Designing a minibinder against a C-type cytochrome

The target is a C-type cytochrome from Pseudomonadota, possibly a single domain of it.

Target sequence: MGNLAKGEALVTKGGPGKTIQCAFCHGADLKGLGPMPSIAGRSPSYMFRQLYDFQHGARTGEWSPLMAEVVANLDEQDLLAIVAYLASRDP

Starting binder: SFKYYISLAKEKIDIIKNTKDLSEEEIKEKFLEIISLAFKMMKDKSNGKLSKKRKDEILKLLRKFAEILSEKHPDLIEQRAFLEHIISEFKNNN

Predicted structure:
Amino acid sequence: MGNLAKGEALVTKGGPGKTIQCAFCHGADLKGLGPMPSIAGRSPSYMFRQLYDFQHGARTGEWSPLMAEVVANLDEQDLLAIVAYLASRDP
Amino acid sequence: SFKYYISLAKEKIDIIKNTKDLSEEEIKEKFLEIISLAFKMMKDKSNGKLSKKRKDEILKLLRKFAEILSEKHPDLIEQRAFLEHIISEFKNNN
Repeated sequence: MGNLAKGEALVTKGGPGKTIQCAFCHGADLKGLGPMPSIAGRSPSYMFRQLYDFQHGARTGEWSPLMAEVVANLDEQDLLAIVAYLASRDP
Repeated sequence: SFKYYISLAKEKIDIIKNTKDLSEEEIKEKFLEIISLAFKMMKDKSNGKLSKKRKDEILKLLRKFAEILSEKHPDLIEQRAFLEHIISEFKNNN
């Protein structure tokens, strides 16, 4: 219930000391921009695994260090809130 | 740590500006390091908001970086486009 409100705040405004807003890199509609993939409407379980893997250094890719920095300070409740909100977005 | 991050970012930008024979791979690596430092600075918010002074300092840093990339490495199209996008988004947000 509170997860969608928390997720919306994190995704659209970021979190002090935690993250910057997702639209900063993924586009205002979260549908991707250049090397940054679409994240709107994606499965919560898939997205959680992706964010967790970035956070723990399990992703390799040219741009992965930036995404790792974005998610570095997020806790589990933050990640759950983010992916719930992303799943609610129009793909 | 804001002063540390901005000083380190400026140093890395100066390396790109002043070093003659950096490979494309080396420049791309420093690009990511500089952007990552900018993200660290953007996350350092008081009361949920960056101060105007700090926001202006980050914008000046990023704009100078964009100018140097345009001058020294115009062929890095994707990096330059991303940086211009970041500047635009950061300018329009707190």

No binder here has been made or tested, and all structures and binding effects are predictions.

In the first trial, the binder swap L32→V is predicted to make the interaction neither stronger nor weaker. Either side chain reaches from helix 2 to the target's P65 and L66, so a smaller nonpolar group seems sufficient. The starting design remains the reference, the best design so far, to which each new swap is applied.

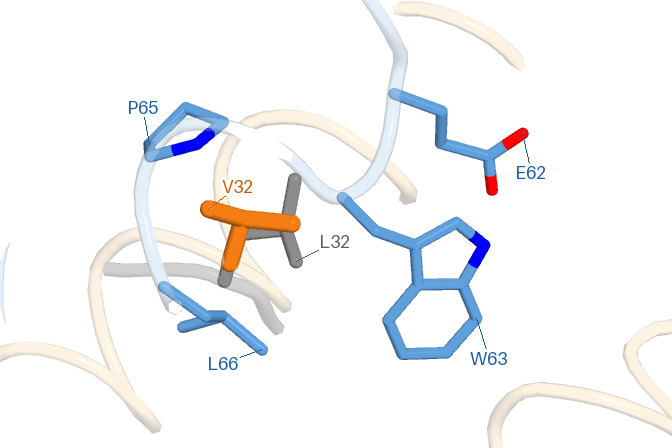
Binder swap L32→V beside the target's W63, P65 and L66, with the old side chain gray, the new one orange and target residues blue. Dashes in these pictures mark polar contacts in a single prediction; the text goes by what most predictions agree on, which may be fewer bonds.

K43→D with F90→Y may render the binder less potent, and the reference stands. K43, in helix 2, touches the target's T19 and holds E69 through a salt bridge and a backbone hydrogen bond. Short, acidic aspartate keeps only a hydrogen bond to the target's G17. Y90 meets the target's F24 as F90 does, making position 43 the likelier cause.

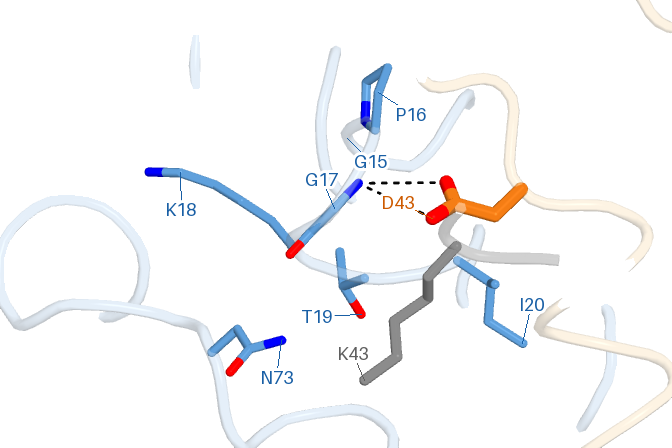
K43→D near the target's G17, K18 and T19.

Here S36→V and H85→N together raise predicted binding, giving a new reference. Valine trades serine's hydrogen bond to the target's E69 for nonpolar contact with it. In helix 4, asparagine preserves histidine's contact with the target's L33 and its hydrogen bond to the F24 backbone. The binder's K43 also gains the target's K18 and N73. Neither swap can be credited alone.

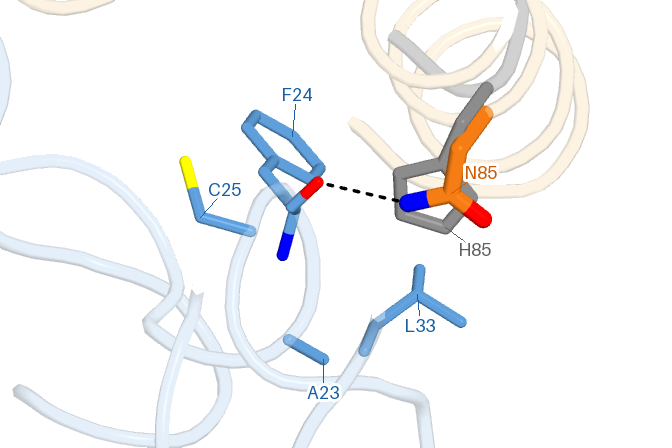
H85→N beside the target's F24 and L33.

When E89→M is introduced, the modelled complex is tighter, and the swap is carried forward. Glutamate at this helix 4 position lies against the target's F24, while methionine covers both F24 and A23. A flexible, uncharged side chain probably suits this greasy patch better than a carboxylate, which is costly to shield from water.

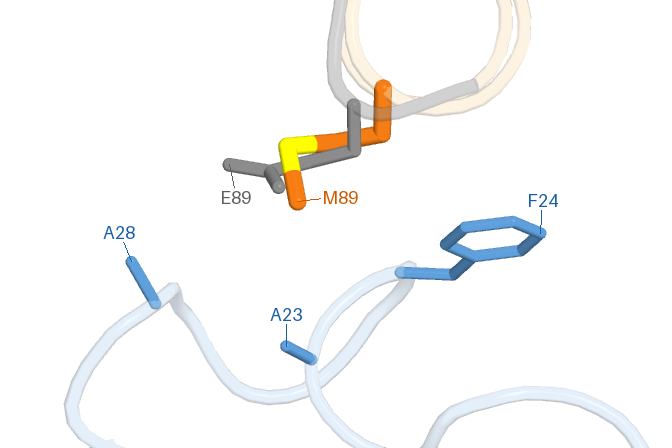
E89→M beside the target's A23 and F24.

Relative to the reference, K43→M with I86→F makes the predicted interaction weaker, so both are dropped. Methionine reaches the target's T19 and I20 but lacks the charged tip that lysine offers to E69 and N73. In helix 4, F86 touches the target's F24 just as isoleucine does. The lost polar contacts are the more obvious suspect.

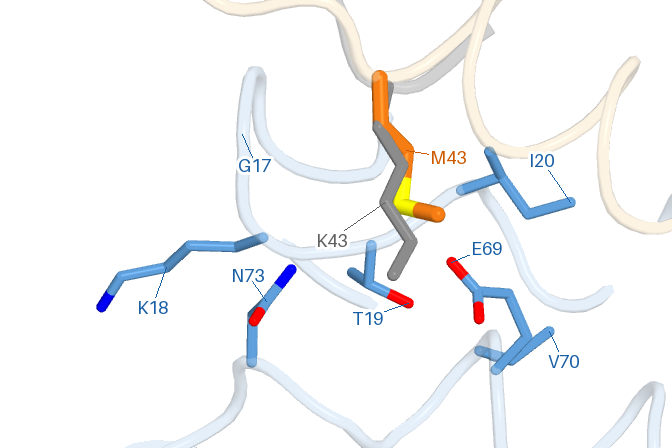
K43→M among the target's T19, I20, E69 and N73.

E25→K with N85→H may leave the binder less potent, and neither is kept. The binder's position 25, in helix 2, has no lasting target contact with either side chain, and histidine reproduces asparagine's contacts. Nearby, the binder's M89 loses the target's A23 and its N93 loses F24, hinting that the end of helix 4 sits less snugly.

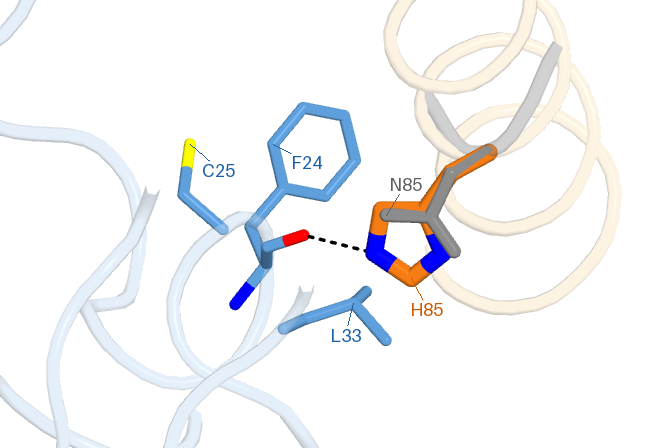
N85→H beside the target's F24 and L33.

In the next trial, I6→K and N85→H lower predicted binding sharply, leaving the reference unchanged. Histidine again matches asparagine's contacts, and the binder's M89 again loses the target's A23. Position 6, in helix 1, is off the interface, so the contacts do not explain so large a drop. Replacing a nonpolar residue with lysine might unsettle the binder's own fold.

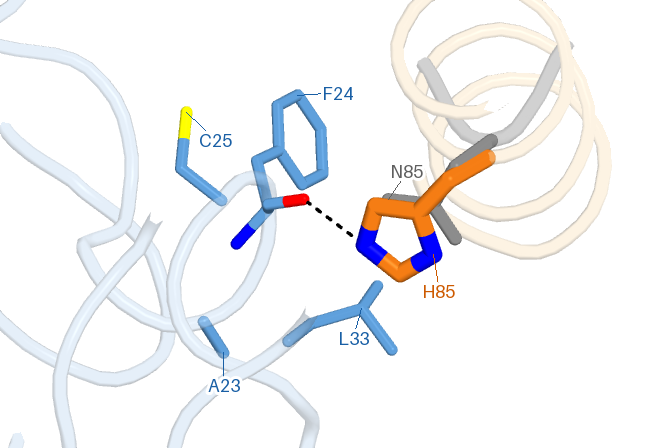
N85→H near the target's A23, F24 and L33.

With I35→V and F82→A, the computed complex is weaker, and the pair is discarded. The ring of F82 extends from helix 4 across the target's C25, M36, W63 and L66, whereas alanine reaches only W63. Valine in helix 2 still meets the target's L66. Both swaps remove nonpolar bulk, probably leaving the middle of the interface underfilled.

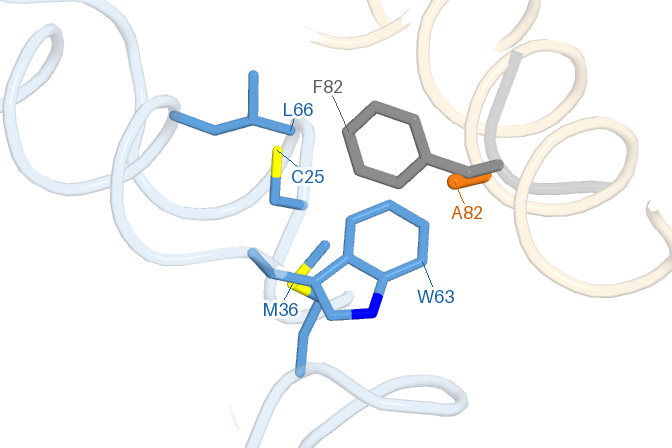
F82→A facing the target's C25, M36, W63 and L66.

Q79→I with F90→S makes the predicted interaction much weaker than the reference's, and neither survives. Both sit in helix 4. Isoleucine retains glutamine's contact with the target's W63, but serine hardly reaches F24, plausibly uncovering a ring that phenylalanine helps bury. The salt bridge from the binder's K40 to the target's E69 also disappears.

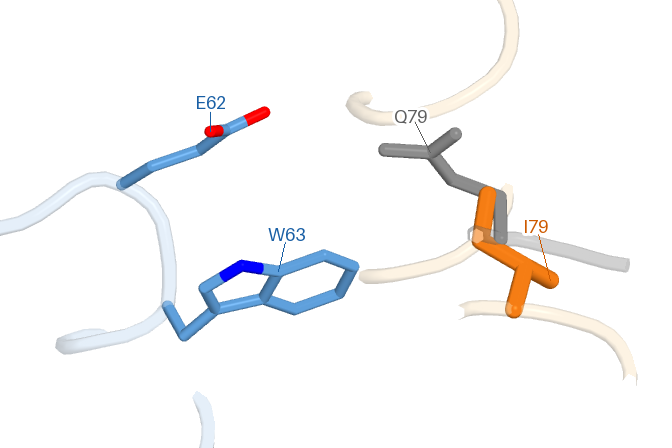
Q79→I near the target's E62 and W63.

F39→W with M89→R may render the binder far less potent, so the reference holds. From helix 2, F39 contacts the target's I20, L66 and V70. Tryptophan adds F24, C25, E69 and a hydrogen bond to the L66 backbone. Arginine hydrogen-bonds to the backbone of the target's A23 but returns charge to a nonpolar patch. The binder's N85 and N93 lose their links to F24, so crowding or buried charge may outweigh the new contacts.

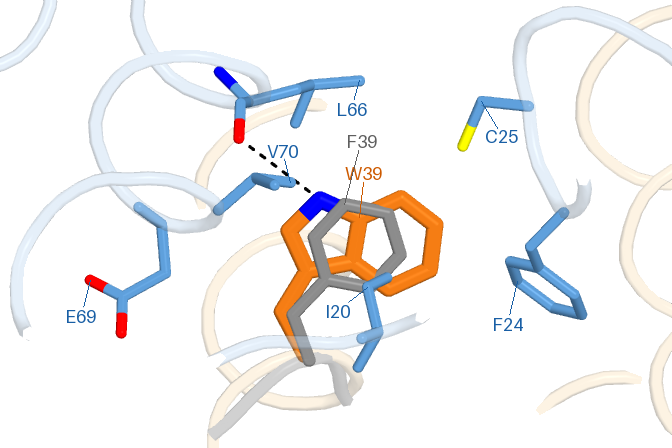
F39→W among the target's I20, F24, L66 and V70.

Here K45→M and M89→L lower modelled binding steeply, and both are set aside. K45, in a binder loop, touches the target's P16, while methionine finds no stable partner. Leucine keeps the target's F24 but misses A23, suggesting that methionine's unbranched reach matters as well as its greasiness. Either loss could contribute.

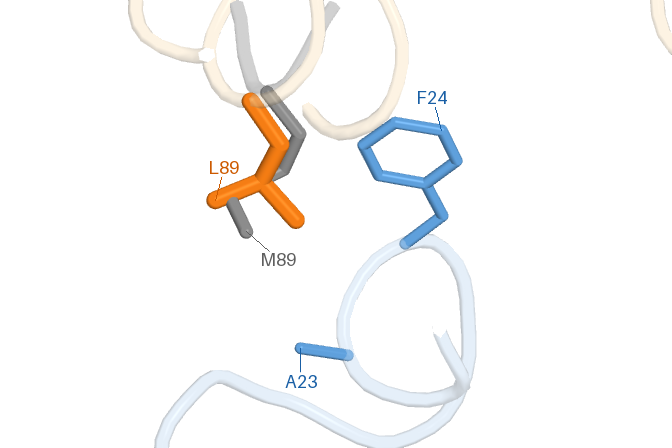
M89→L beside the target's A23 and F24.

When K43→M is introduced alone, the predicted complex is much weaker, and lysine stays. Methionine keeps the backbone hydrogen bond to the target's G17 and touches T19 and I20, but gives up K18, N73 and every link to E69. Because the two side chains are similar in length, this points to lysine's charged, hydrogen-bonding tip as the important feature.

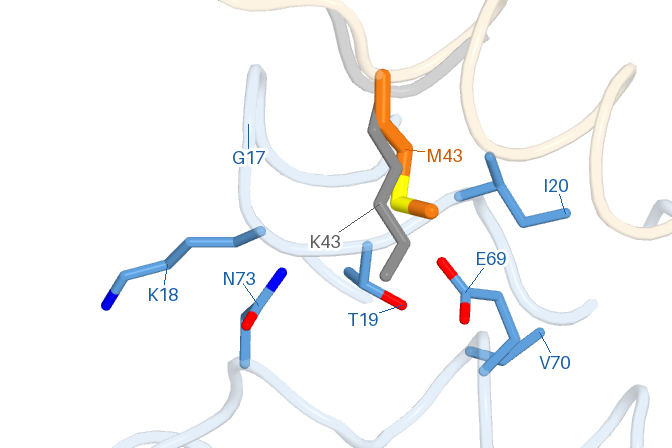
K43→M near the target's K18, T19, E69 and N73.

Relative to the reference, I35→L with I86→F makes the predicted interaction stronger, and both are carried forward. Leucine keeps the contact with the target's L66, while phenylalanine extends from the target's F24 to C25. The binder's M42 and K43 gain the target's I20, although K43 loses its bond to G17. Fuller nonpolar packing is a plausible reason, with the credit shared. The earlier setback involving I86→F probably came from its partner, K43→M.

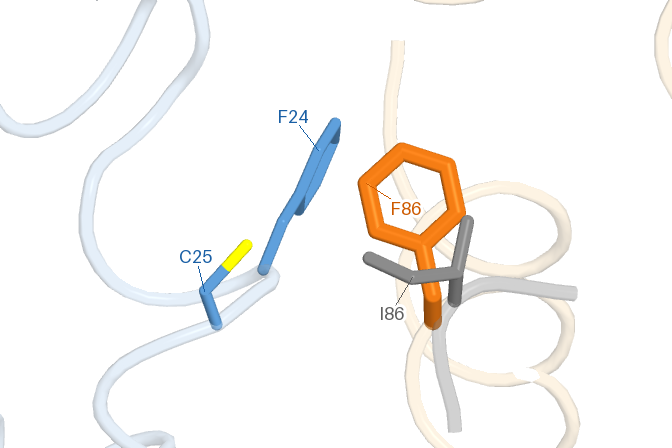
I86→F beside the target's F24 and C25.

K43→F with F86→M may make the binder far less potent than this new reference, which stays in place. Phenylalanine at 43 lies against the target's T19, I20 and E69 but cannot supply lysine's salt bridge or side-chain hydrogen bonds. Methionine at 86 keeps the target's F24 and loses C25. Polar and nonpolar contacts thus erode together.

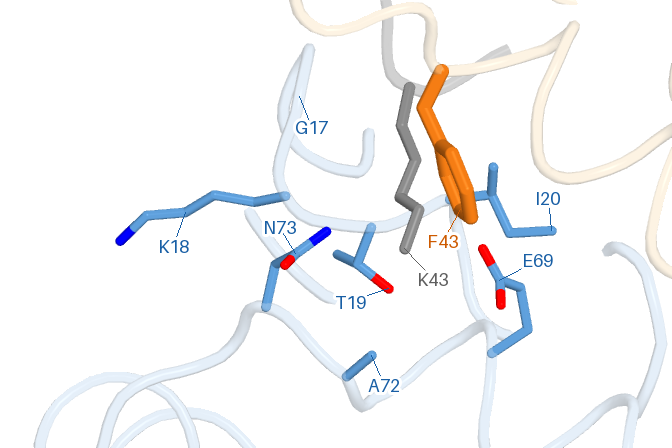
K43→F near the target's T19, I20, E69 and N73.

Next, L35→F and F39→Y lower predicted binding and are not retained. F35 still touches the target's L66, and tyrosine adds hydrogen bonds to the target's T19 and the I20 backbone. However, the binder's L32, V36 and M42 lose the target's L66, P65 and F24, respectively. The added bulk may shift helix 2 at a cost the new bonds cannot repay.

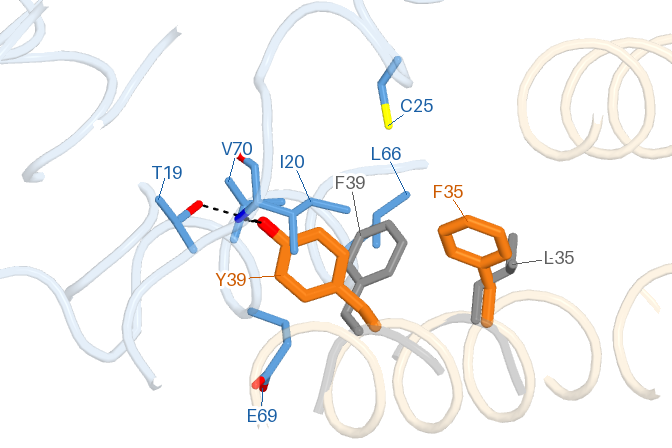
L35→F and F39→Y near the target's T19, I20, L66 and V70.

When K40→E and K45→D are introduced, the modelled complex is weaker, so both lysines remain. K40, in helix 2, forms a salt bridge with the target's E69, and glutamate puts a like charge there instead. Aspartate at 45 loses the contact that lysine now makes with the target's G17. Repulsion is a likely contributor.

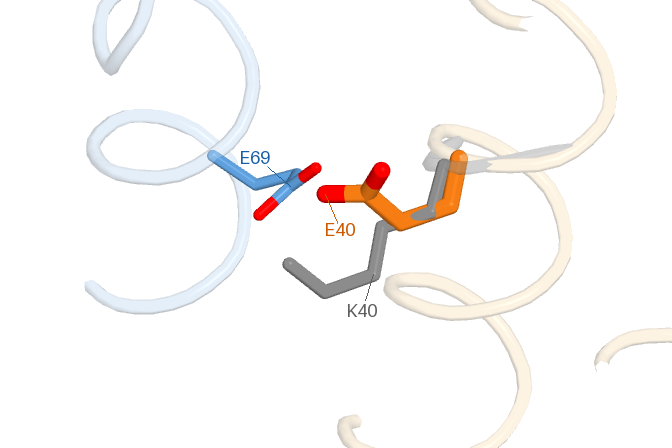
K40→E beside the target's E69.

L35→I with K43→R makes the predicted interaction much weaker, and the reference is unchanged. Isoleucine still meets the target's L66. Arginine preserves the salt bridge to the target's E69 and regains G17, but loses I20 and the hydrogen bond to N73. The binder's L32 and F39 also come away from L66. Positive charge alone may not be enough at 43, though the accompanying swap blurs that inference.

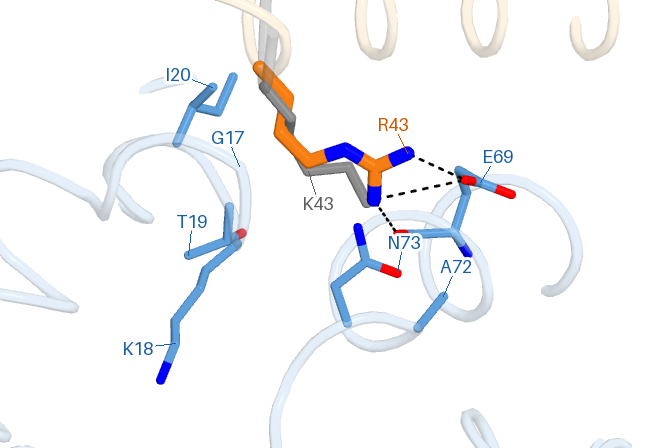
K43→R near the target's G17, I20, E69 and N73.

M42→L with F86→T may render the binder far less potent, and both are dropped. In helix 2, methionine spans the target's I20 and F24, whereas leucine reaches only F24. Small, polar threonine loses phenylalanine's hold on the target's F24 and C25. Together they probably leave this hydrophobic patch poorly covered.

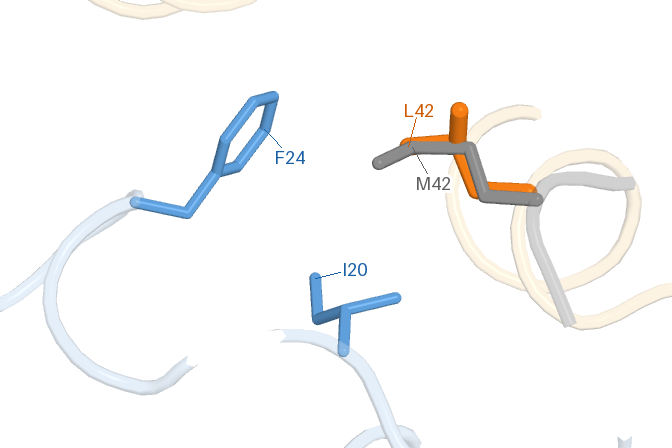
M42→L beside the target's I20 and F24.

The best design overall carries I35→L, S36→V, H85→N, I86→F and E89→M. It is predicted to bind far better than the starting design, with a confidently modelled interface.

Final binder: SFKYYISLAKEKIDIIKNTKDLSEEEIKEKFLEILVLAFKMMKDKSNGKLSKKRKDEILKLLRKFAEILSEKHPDLIEQRAFLENFISMFKNNN

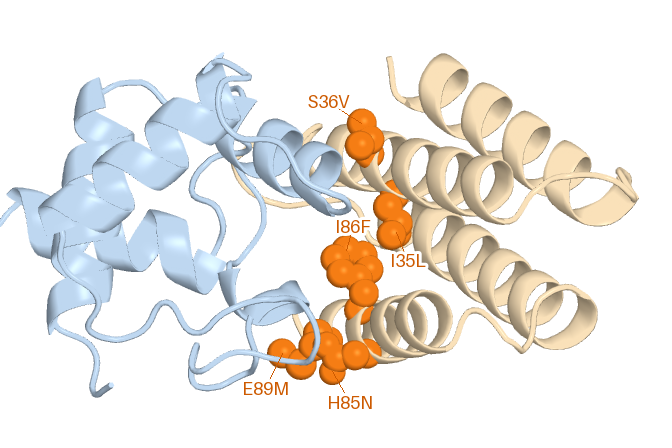
The final complex, with the target pale blue, the binder pale orange and side chains that differ from the start as orange spheres.

The predictions favor a binder that covers the target's nonpolar surface with helices 2 and 4. The target's A23, F24 and C25 suit large hydrophobic partners, supplied by the binder's M42, F82, F86, M89 and F90. The target's W63, P65, L66 and V70 are covered by the binder's F31, L32, L35, V36, F39 and F82, with valine also tolerated at 32. Asparagine is the preferred choice at 85, although it is never tested alone.

Beside this surface, the predictions favor lysines at binder positions 40 and 43 to meet the target's E69, with K43 also reaching N73. The clearest single-swap evidence supports lysine at 43 and methionine at 89. The paired swaps suggest avoiding acidic residues near the target's E69, small side chains at binder positions 82, 86 and 90, and anything larger than phenylalanine at 39, even when it adds hydrogen bonds.